Designing a minibinder for a glycine cleavage system transcriptional repressor

How can a small helical protein grip a surface that is part greasy, part acidic and part bare backbone? That is the problem posed by this site on the glycine cleavage system transcriptional repressor from Alteromonadaceae. Its strands mix nonpolar and polar side chains, one loop carries a tryptophan, and another carries aspartates. Any polar group that a binder covers gives up water and needs a new partner.

Target sequence: MNTLVMSLITQDKPGIIENISNLVSEYKGSWQASNFCQLAGQFAGIVEIKISPEATEALSKALLALRQSGYTLDIVESSPNNEAQQACHVIAITGNDRPGIVKEVSSAIAKLGANVVRLNSKTSPAPNWGGELFHAEVEVKLSSDDLDQVKESLEQLADDLIVDINSL

Starting minibinder: GFTAAELRKMVRDWELDEEYPLFKLRVYAKKMRKKLAEGDPSVFDDYEGYLEAEADLEYVWRMLRILRRMLREVEQ

Modelled complex:
């Protein structure tokens, strides 16, 4: 079995997942892990597909042909992930929204050598207070021995930055 | 008087506003803990900020109680 990873962006509309999953099933592919979301009128995400070596090229060509229907997508063939078990942690960050806050946070995490598995961020309005809050959740693979140091390093980025770390 | 739609929007707005004073409470608590450990007398400025954030939060809760009561009366 080969593993394909496909990324996708398209204008949001009903039936996107159904259309792609039907195509994958047509080639006897198996839909594995996936993450999709809607942002700013676009539907976007990533999916892992297991496929026989004999059908890999045909499925890839069929998926790439969706570009003719207005899909922005790319496919890579990948190896199975066999990395050693390491505890995953969610770093939850809250602060006043400001230009460059994502850069500050991501740089601090990178300096600690943490492997980022997932990042979600958003802003929340405060309609009667006149400000916005920045929120981020970063899932990382990191030794439990480093958690307090990571938290302190991140909170030292600004006085108004609050960091919570939770184990998965 | 206010319509149900107007009241629902006001409730949603004030519910969003609850998060900000809660966040400020955590910020001031963090600043106070650091300054107490350092023996910095400006810790009292952060305590005043903490009390202000508490008052802001109580104001949000009061507004929500009022607005939610008004909404129930209009929707009956």
């Amino acid at each position: 079995m080969n593993t394909l990873v496909m990324s996708l962006i398209t204008q949001d509309k009903p039936g996107i997942i159904e259309n792609i999953s039907n195509l994958v099933s047509e080639y006897k592919g198996s839909w594995q892990a996936s993450n999709f979301c809607q942002l700013a009128g676009q539907f976007a995400g990533i999916v892992e597909i297991k496929i026989s070596p004999e059908a890999t090229e045909a499925l890839s060509k069929a998926l790439l042909a969706l570009r003719q229907s207005g899909y922005t997508l790319d496919i890579v063939e990948s190896s199975p992930n066999n990395e050693a078990q390491q505890a995953c942690h969610v770093i939850a960050i809250t602060g006043n929204d400001r230009p460059g806050i994502v850069k500050e946070v991501s740089s601090a995490i990178a300096k600690l050598g943490a492997n980022v598995v997932r990042l979600n961020s958003k802003t929340s309005p405060a309609p009667n207070w006149g400000g916005e809050l920045f929120h981020a959740e970063v899932e990382v693979k990191l030794s439990s021995d480093d958690l307090d140091q990571v938290k302190e390093s991140l909170e030292q980025l600004a006085d108004d930055l609050i960091v919570d770390i939770n184990s998965l | 008087g206010f319509t149900a739609a107007e009241l629902r929007k006001m409730v949603r707005d004030w519910e969003l506003d609850e998060e900000y004073p809660l966040f400020k409470l955590r910020v001031y608590a963090k600043k106070m803990r650091k300054k107490l450990a350092e023996g910095d007398p400006s810790v009292f400025d952060d305590y005043e900020g903490y009390l202000e954030a508490e008052a802001d939060l109580e104001y949000v809760w009061r507004m929500l109680r009022i607005l939610r009561r008004m909404l129930r009366e209009v929707e009956q």

Every structure and binding outcome here is a computer prediction, and none is measured. Each candidate mutates the working design, the best so far, and replaces it only if predicted to bind better. The binder has 76 residues, so all higher residue numbers belong to the target.

1. Q: Is the interaction with the target likely to be reinforced by E19->Q, F23->L, R26->D and K30->A? A: No, it is likely to be badly undermined, and no reliable binding mode emerges. Binder R26 normally forms a salt bridge with target D164, which aspartate would probably repel, and alanine cannot make K30's hydrogen bonds to the target backbone. No single mutation can be blamed.

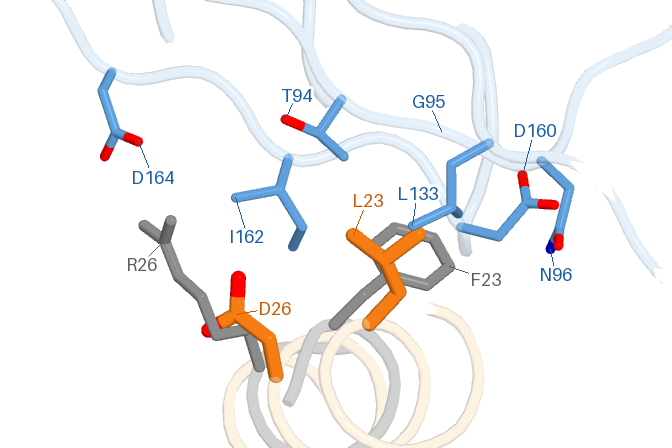
F23->L and R26->D, overlaid on the earlier pose near target L133, I162 and D164, with old side chains gray, new ones orange and target residues blue. Here and below, any dashes link polar atoms that lie close in one sampled model; the description keeps to bonds found in a majority of the models.

2. Q: Is binding lost with L16->V, F23->L, R26->W and V27->I? A: Yes, predicted binding declines steeply, and the binder has no convincing placement. Three changes look mild, but leucine lacks the flat ring that F23 lays against target T94, G95 and N96. Tryptophan also cannot replace the charge pairing with D164. Either loss may contribute.

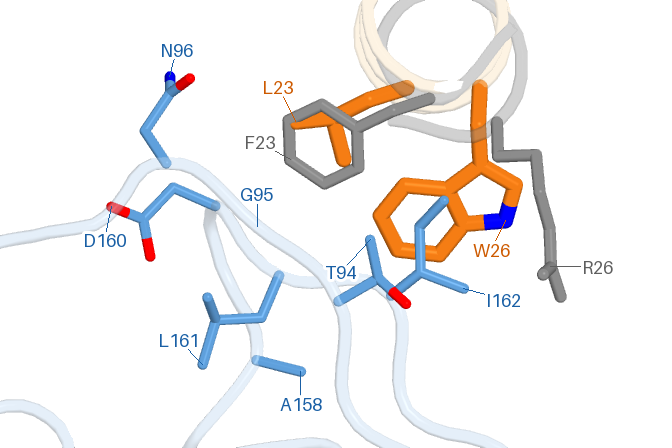
F23->L and R26->W near target T94, G95, N96 and I162.

3. Q: I only have budget for variants that improve binding. Does K30->Y qualify? A: It doesn't; predicted binding goes down. Lysine hydrogen bonds to the backbone of target E155, A158 and L161, whereas tyrosine bonds only to E155. A charged amine probably suits this cluster of carbonyls better than a hydroxyl does. A new salt bridge from binder K31 to D159 does not compensate.

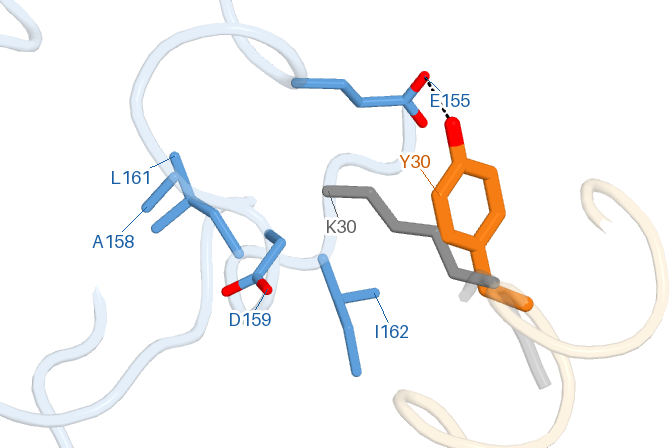
K30->Y beside target E155, A158 and L161.

4. Q: Quick sanity check on D17->E, F23->M, K30->M and V60->P: gain, loss, or wash? A: A large predicted loss, with no dependable complex to inspect. Methionine has roughly lysine's reach but no amine for the target backbone. Proline may also distort the binder's second helix, where V60 rests against target W129.

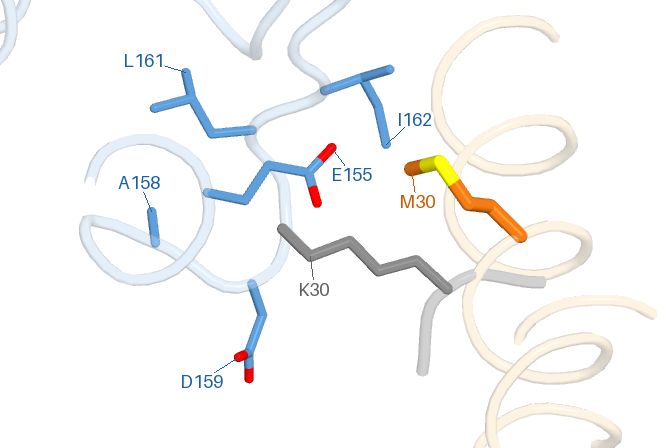
K30->M, overlaid on the earlier pose beside target E155, A158 and L161.

5. Q: Hypothetically, would D17->F, F23->W, R26->F and D56->L make this binder worse at binding the target or better? A: Far worse, by prediction, and its position becomes uncertain. The greasier side chains cannot reproduce D17's hydrogen bonds to target N128 and W129 or R26's salt bridge, and their bulk may crowd the interface.

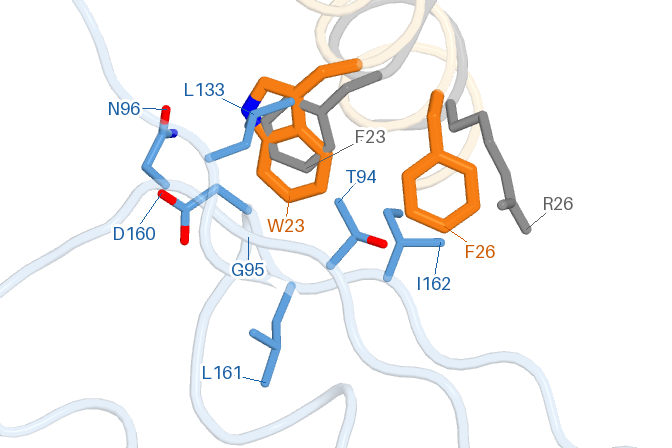
F23->W and R26->F, overlaid on the earlier pose near target T94, L133 and I162.

6. Q: So if I introduce Y20->V, F23->T, R26->H and D56->I, does binding go down? A: Yes, it is predicted to drop sharply, leaving no credible docked arrangement. Threonine offers much less surface than F23, and histidine is a shorter, mostly neutral partner for target D164. Both are plausible causes, but the four effects cannot be separated here.

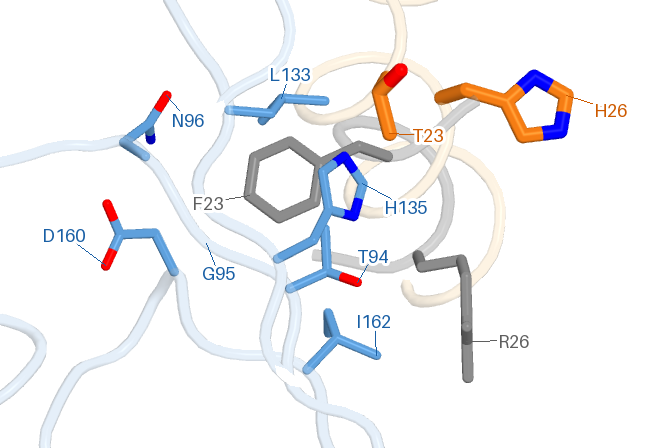
F23->T and R26->H, overlaid on the earlier pose near target T94, L133 and I162.

7. Q: Is the interaction likely to be reinforced by Y20->V alone? A: Yes, likely reinforced. Valine keeps tyrosine's nonpolar contacts with target W129 and L133 but gives up A126 and a hydrogen bond to N96. Binder E19 and K30 also lose packing against L133 and I162, respectively. These contacts do not explain the gain. V20 enters the working design.

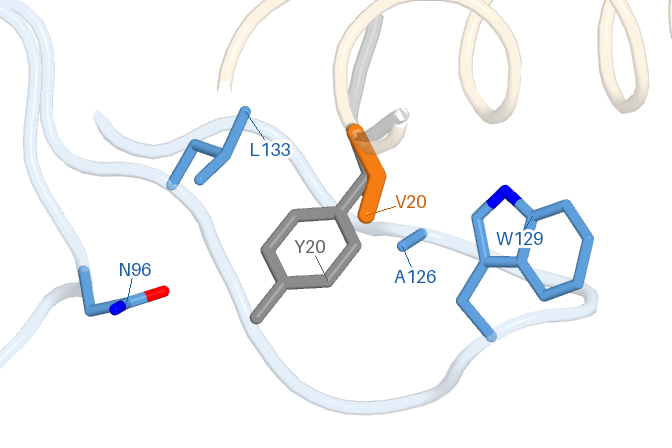
Y20->V among target N96, A126, W129 and L133.

8. Q: Is binding lost with K31->M? A: No, it is predicted to be preserved. Methionine leans on target D159 as lysine does, and binder K30 adds a hydrogen bond to that residue's backbone. The charge at position 31 therefore seems dispensable. With no clear gain, the working design keeps K31.

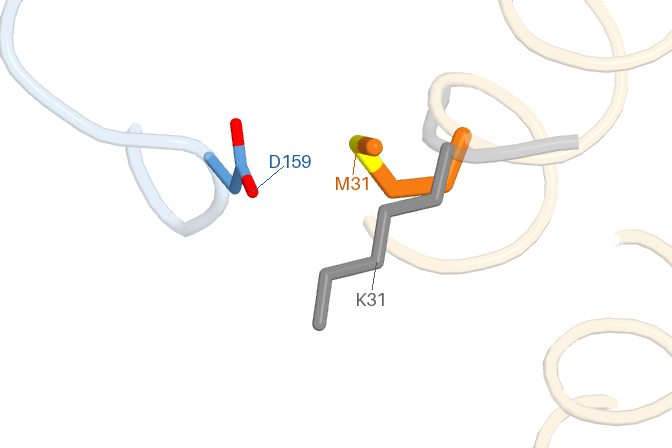
K31->M next to target D159.

9. Q: My budget covers only variants that improve binding. Does L16->G qualify? A: It doesn't; computed binding goes far down. Leucine covers the nonpolar ring of target P127, while glycine makes no lasting contact, and binder D13 loses touch with P127 too. Glycine's flexibility may additionally loosen the first helix.

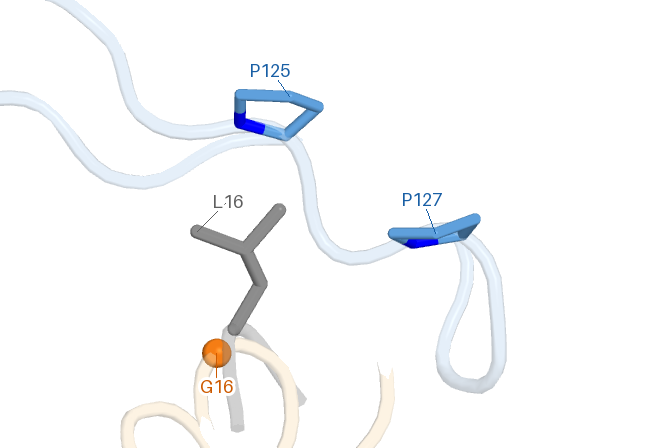
L16->G near target P125 and P127.

10. Q: Quick check on D13->E, E19->Y, K30->Y and V60->P: gain, loss, or wash? A: A heavy predicted loss, without a trustworthy bound structure. K30->Y is already unfavorable alone in the starting design. Here it comes with a proline inside a helix and with changes to the residues that meet target P127 and H135, any of which could add to the cost.

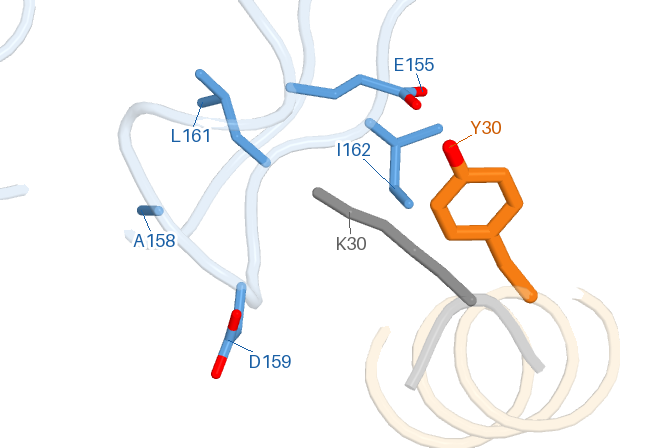
K30->Y, overlaid on the earlier pose beside target E155, A158 and L161.

11. Q: Hypothetically, would V27->W make binding worse or better? A: Much worse, as modelled. Valine fits against target D160 and I162, but tryptophan touches only D160. Binder K30 also loses its hydrogen bond to A158, and K31 its contact with D159. The large ring probably props this stretch of helix away from the acidic loop.

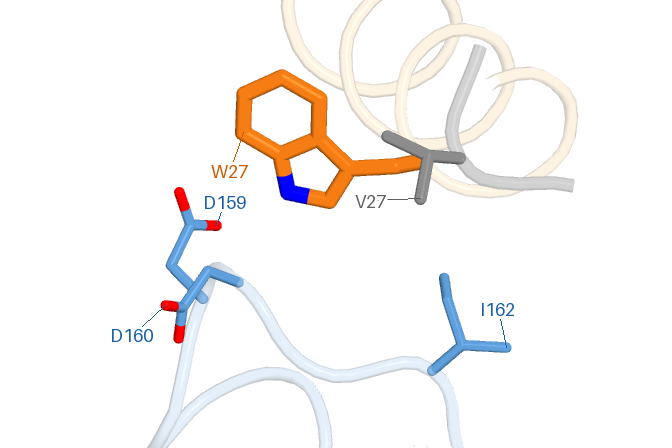
V27->W beside target D159, D160 and I162.

12. Q: So if I introduce D13->P, E19->Y, F23->Y and D56->E, does binding go down? A: Yes, it is expected to drop a long way. Y23 keeps most of phenylalanine's packing and adds hydrogen bonds to the backbone of target N96 and D160, while E56 still meets W129. However, P13 leaves P127 and only grazes N128, and Y19 loses the bond to H135, just brushing L133. Binder D17 also loses its P127 contact and its hydrogen bonds with W129. Proline may unsettle that part of the helix, though its effect is not isolated.

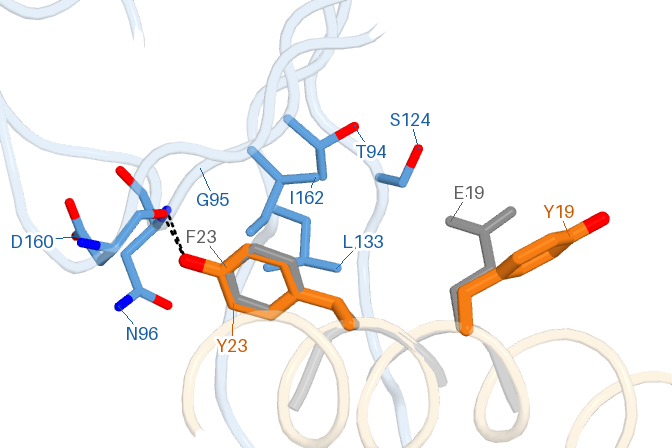
F23->Y and E19->Y near target N96, L133 and D160.

13. Q: Is the interaction likely to be reinforced by D17->T, E19->M, F23->L and K31->Y? A: No, it is likely to be severely undermined, and no clear binding geometry remains. Threonine may fail to mimic the D17 carboxylate at the tryptophan loop, methionine cannot replace E19's hydrogen bond to target H135, and the ring at position 23 is gone again.

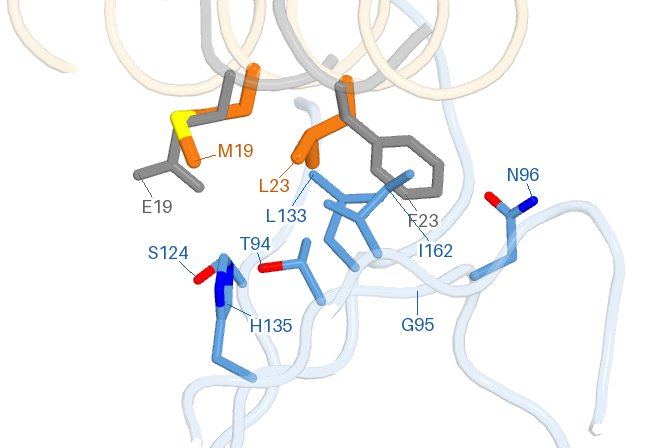
F23->L and E19->M, overlaid on the earlier pose near target T94, L133 and H135.

14. Q: Is binding lost with F23->S? A: Yes, predicted binding declines drastically, and this mutation alone leaves the binder without a reliable placement. Phenylalanine spans target T94, G95, N96, L133, D160 and I162. Small, polar serine presumably leaves that central patch uncovered.

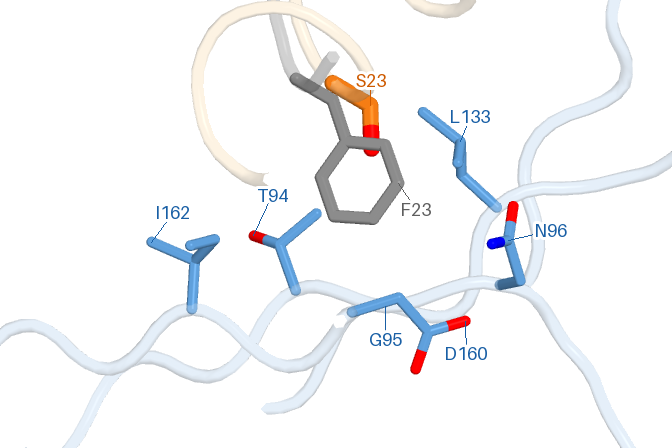
F23->S, overlaid on the earlier pose among target T94, G95, N96, L133, D160 and I162.

15. Q: I can afford only variants that improve binding. Does the set D13->Q, L16->I, V20->H and F23->M qualify? A: It doesn't; predicted binding falls steeply, and the complex is too uncertain to interpret. Flexible methionine may be a poor substitute for the rigid F23 ring, and histidine brings polarity to where valine meets target W129 and L133.

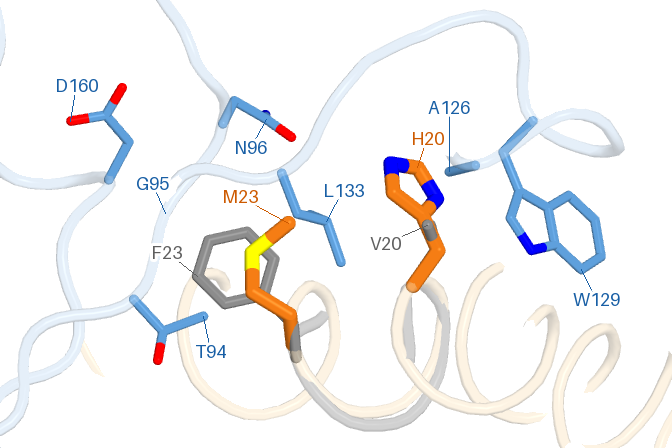
F23->M and V20->H near target N96, W129 and L133.

16. Q: Sanity check on V20->M and K34->R: gain, loss, or wash? A: A predicted gain. Methionine keeps target W129 and L133 and also reaches A126. Arginine forms a salt bridge with D159, which lysine hardly contacts. Binder E19 regains L133, and K30 adds a hydrogen bond to the D159 backbone. Fuller packing, charge pairing or both could be responsible, and both mutations join the working design.

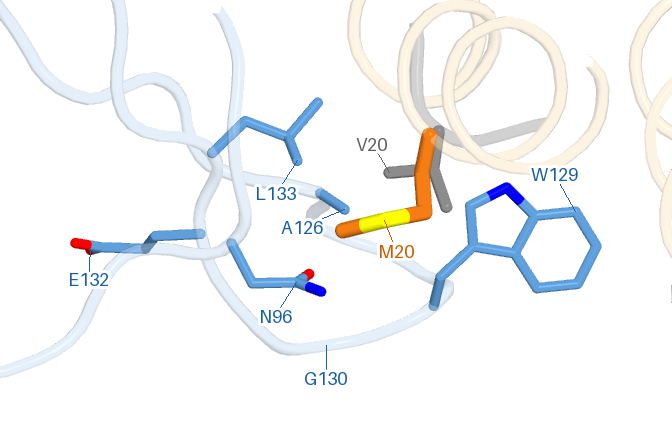
V20->M among target A126, W129 and L133.

17. Q: Hypothetically, would F23->I make binding worse or better? A: Worse, as predicted. Of phenylalanine's partners, isoleucine retains only target T94, and binder K30 loses its bonds to the backbone of E155, A158 and D159. Being nonpolar is apparently not enough: the ring's breadth may both cover the patch and seat the helix for K30.

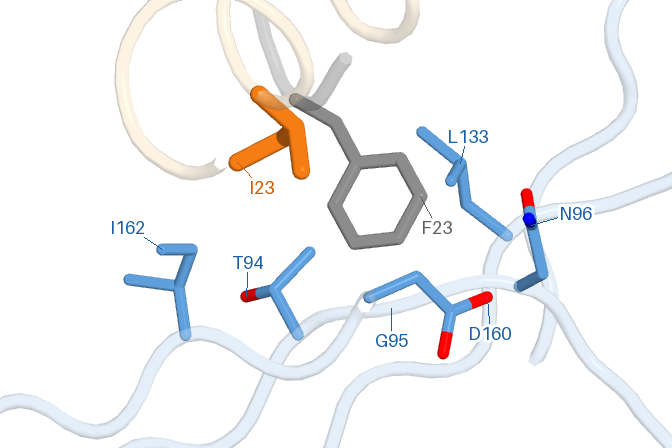
F23->I near target T94, G95, L133 and I162.

18. Q: So if I introduce W14->F, M20->Y, P21->V and K24->N, does binding go down? A: No, it is predicted to go up. Y20 keeps methionine's partners and adds target G131, V21 meets W129 as proline does, F14 keeps N128 but loses W129, and position 24 still makes no lasting contact. Binder L16 gains P125 and D56 hydrogen bonds to W129, while D17 loses A126, P127 and its own backbone's bond to W129. Removing proline may regularize the helix and help accommodate tyrosine, which fares worse than valine in the starting design, but no candidate isolates this. All four mutations are kept.

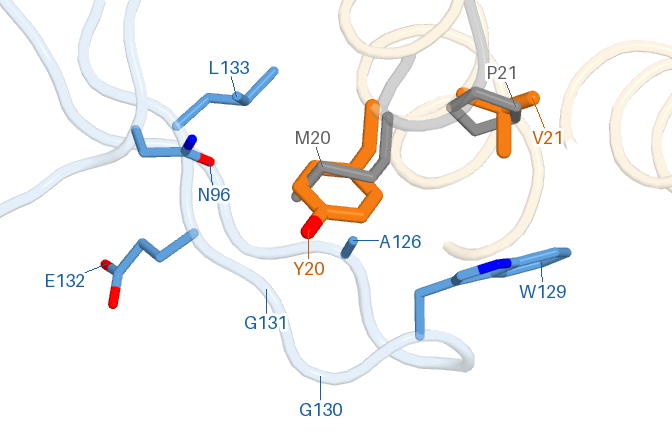
M20->Y and P21->V near target A126, W129, G131 and L133.

The best design overall is candidate 18, predicted to bind far better than the start, with a confidently modelled interface. It carries W14->F, P21->V, K24->N and K34->R, and position 20 is back to tyrosine.

Final sequence: GFTAAELRKMVRDFELDEEYVLFNLRVYAKKMRRKLAEGDPSVFDDYEGYLEAEADLEYVWRMLRILRRMLREVEQ

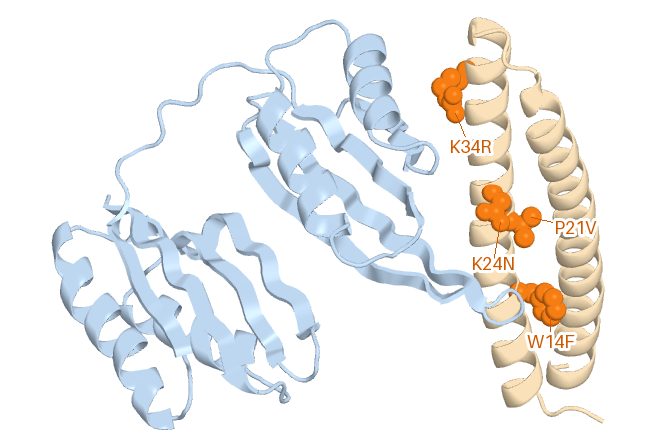
The final complex, with the target pale blue, the binder pale orange and side chains that differ from the start as orange spheres.

What does this target want from a binder? At the center, the predictions favor phenylalanine at binder position 23, lying across the target strands, with a compact valine at 27. Along the acidic edge they favor lysine at 30 for the backbone carbonyls. The best design also pairs R26 with target D164 and R34 with D159, though neither arginine is tested alone.

At the tryptophan loop, the predictions favor leucine at binder position 16 against target P127, and a side chain at 20 that covers W129 and L133, whether valine, methionine or tyrosine, depending on its neighbors. Binder V21, D56, Y59 and V60 surround W129, while D17 hydrogen bonds to N128. The predictions argue against a small or branched residue at 23, a bulky ring at 27, tyrosine at 30 and glycine at 16, and, less directly, against proline within the helices.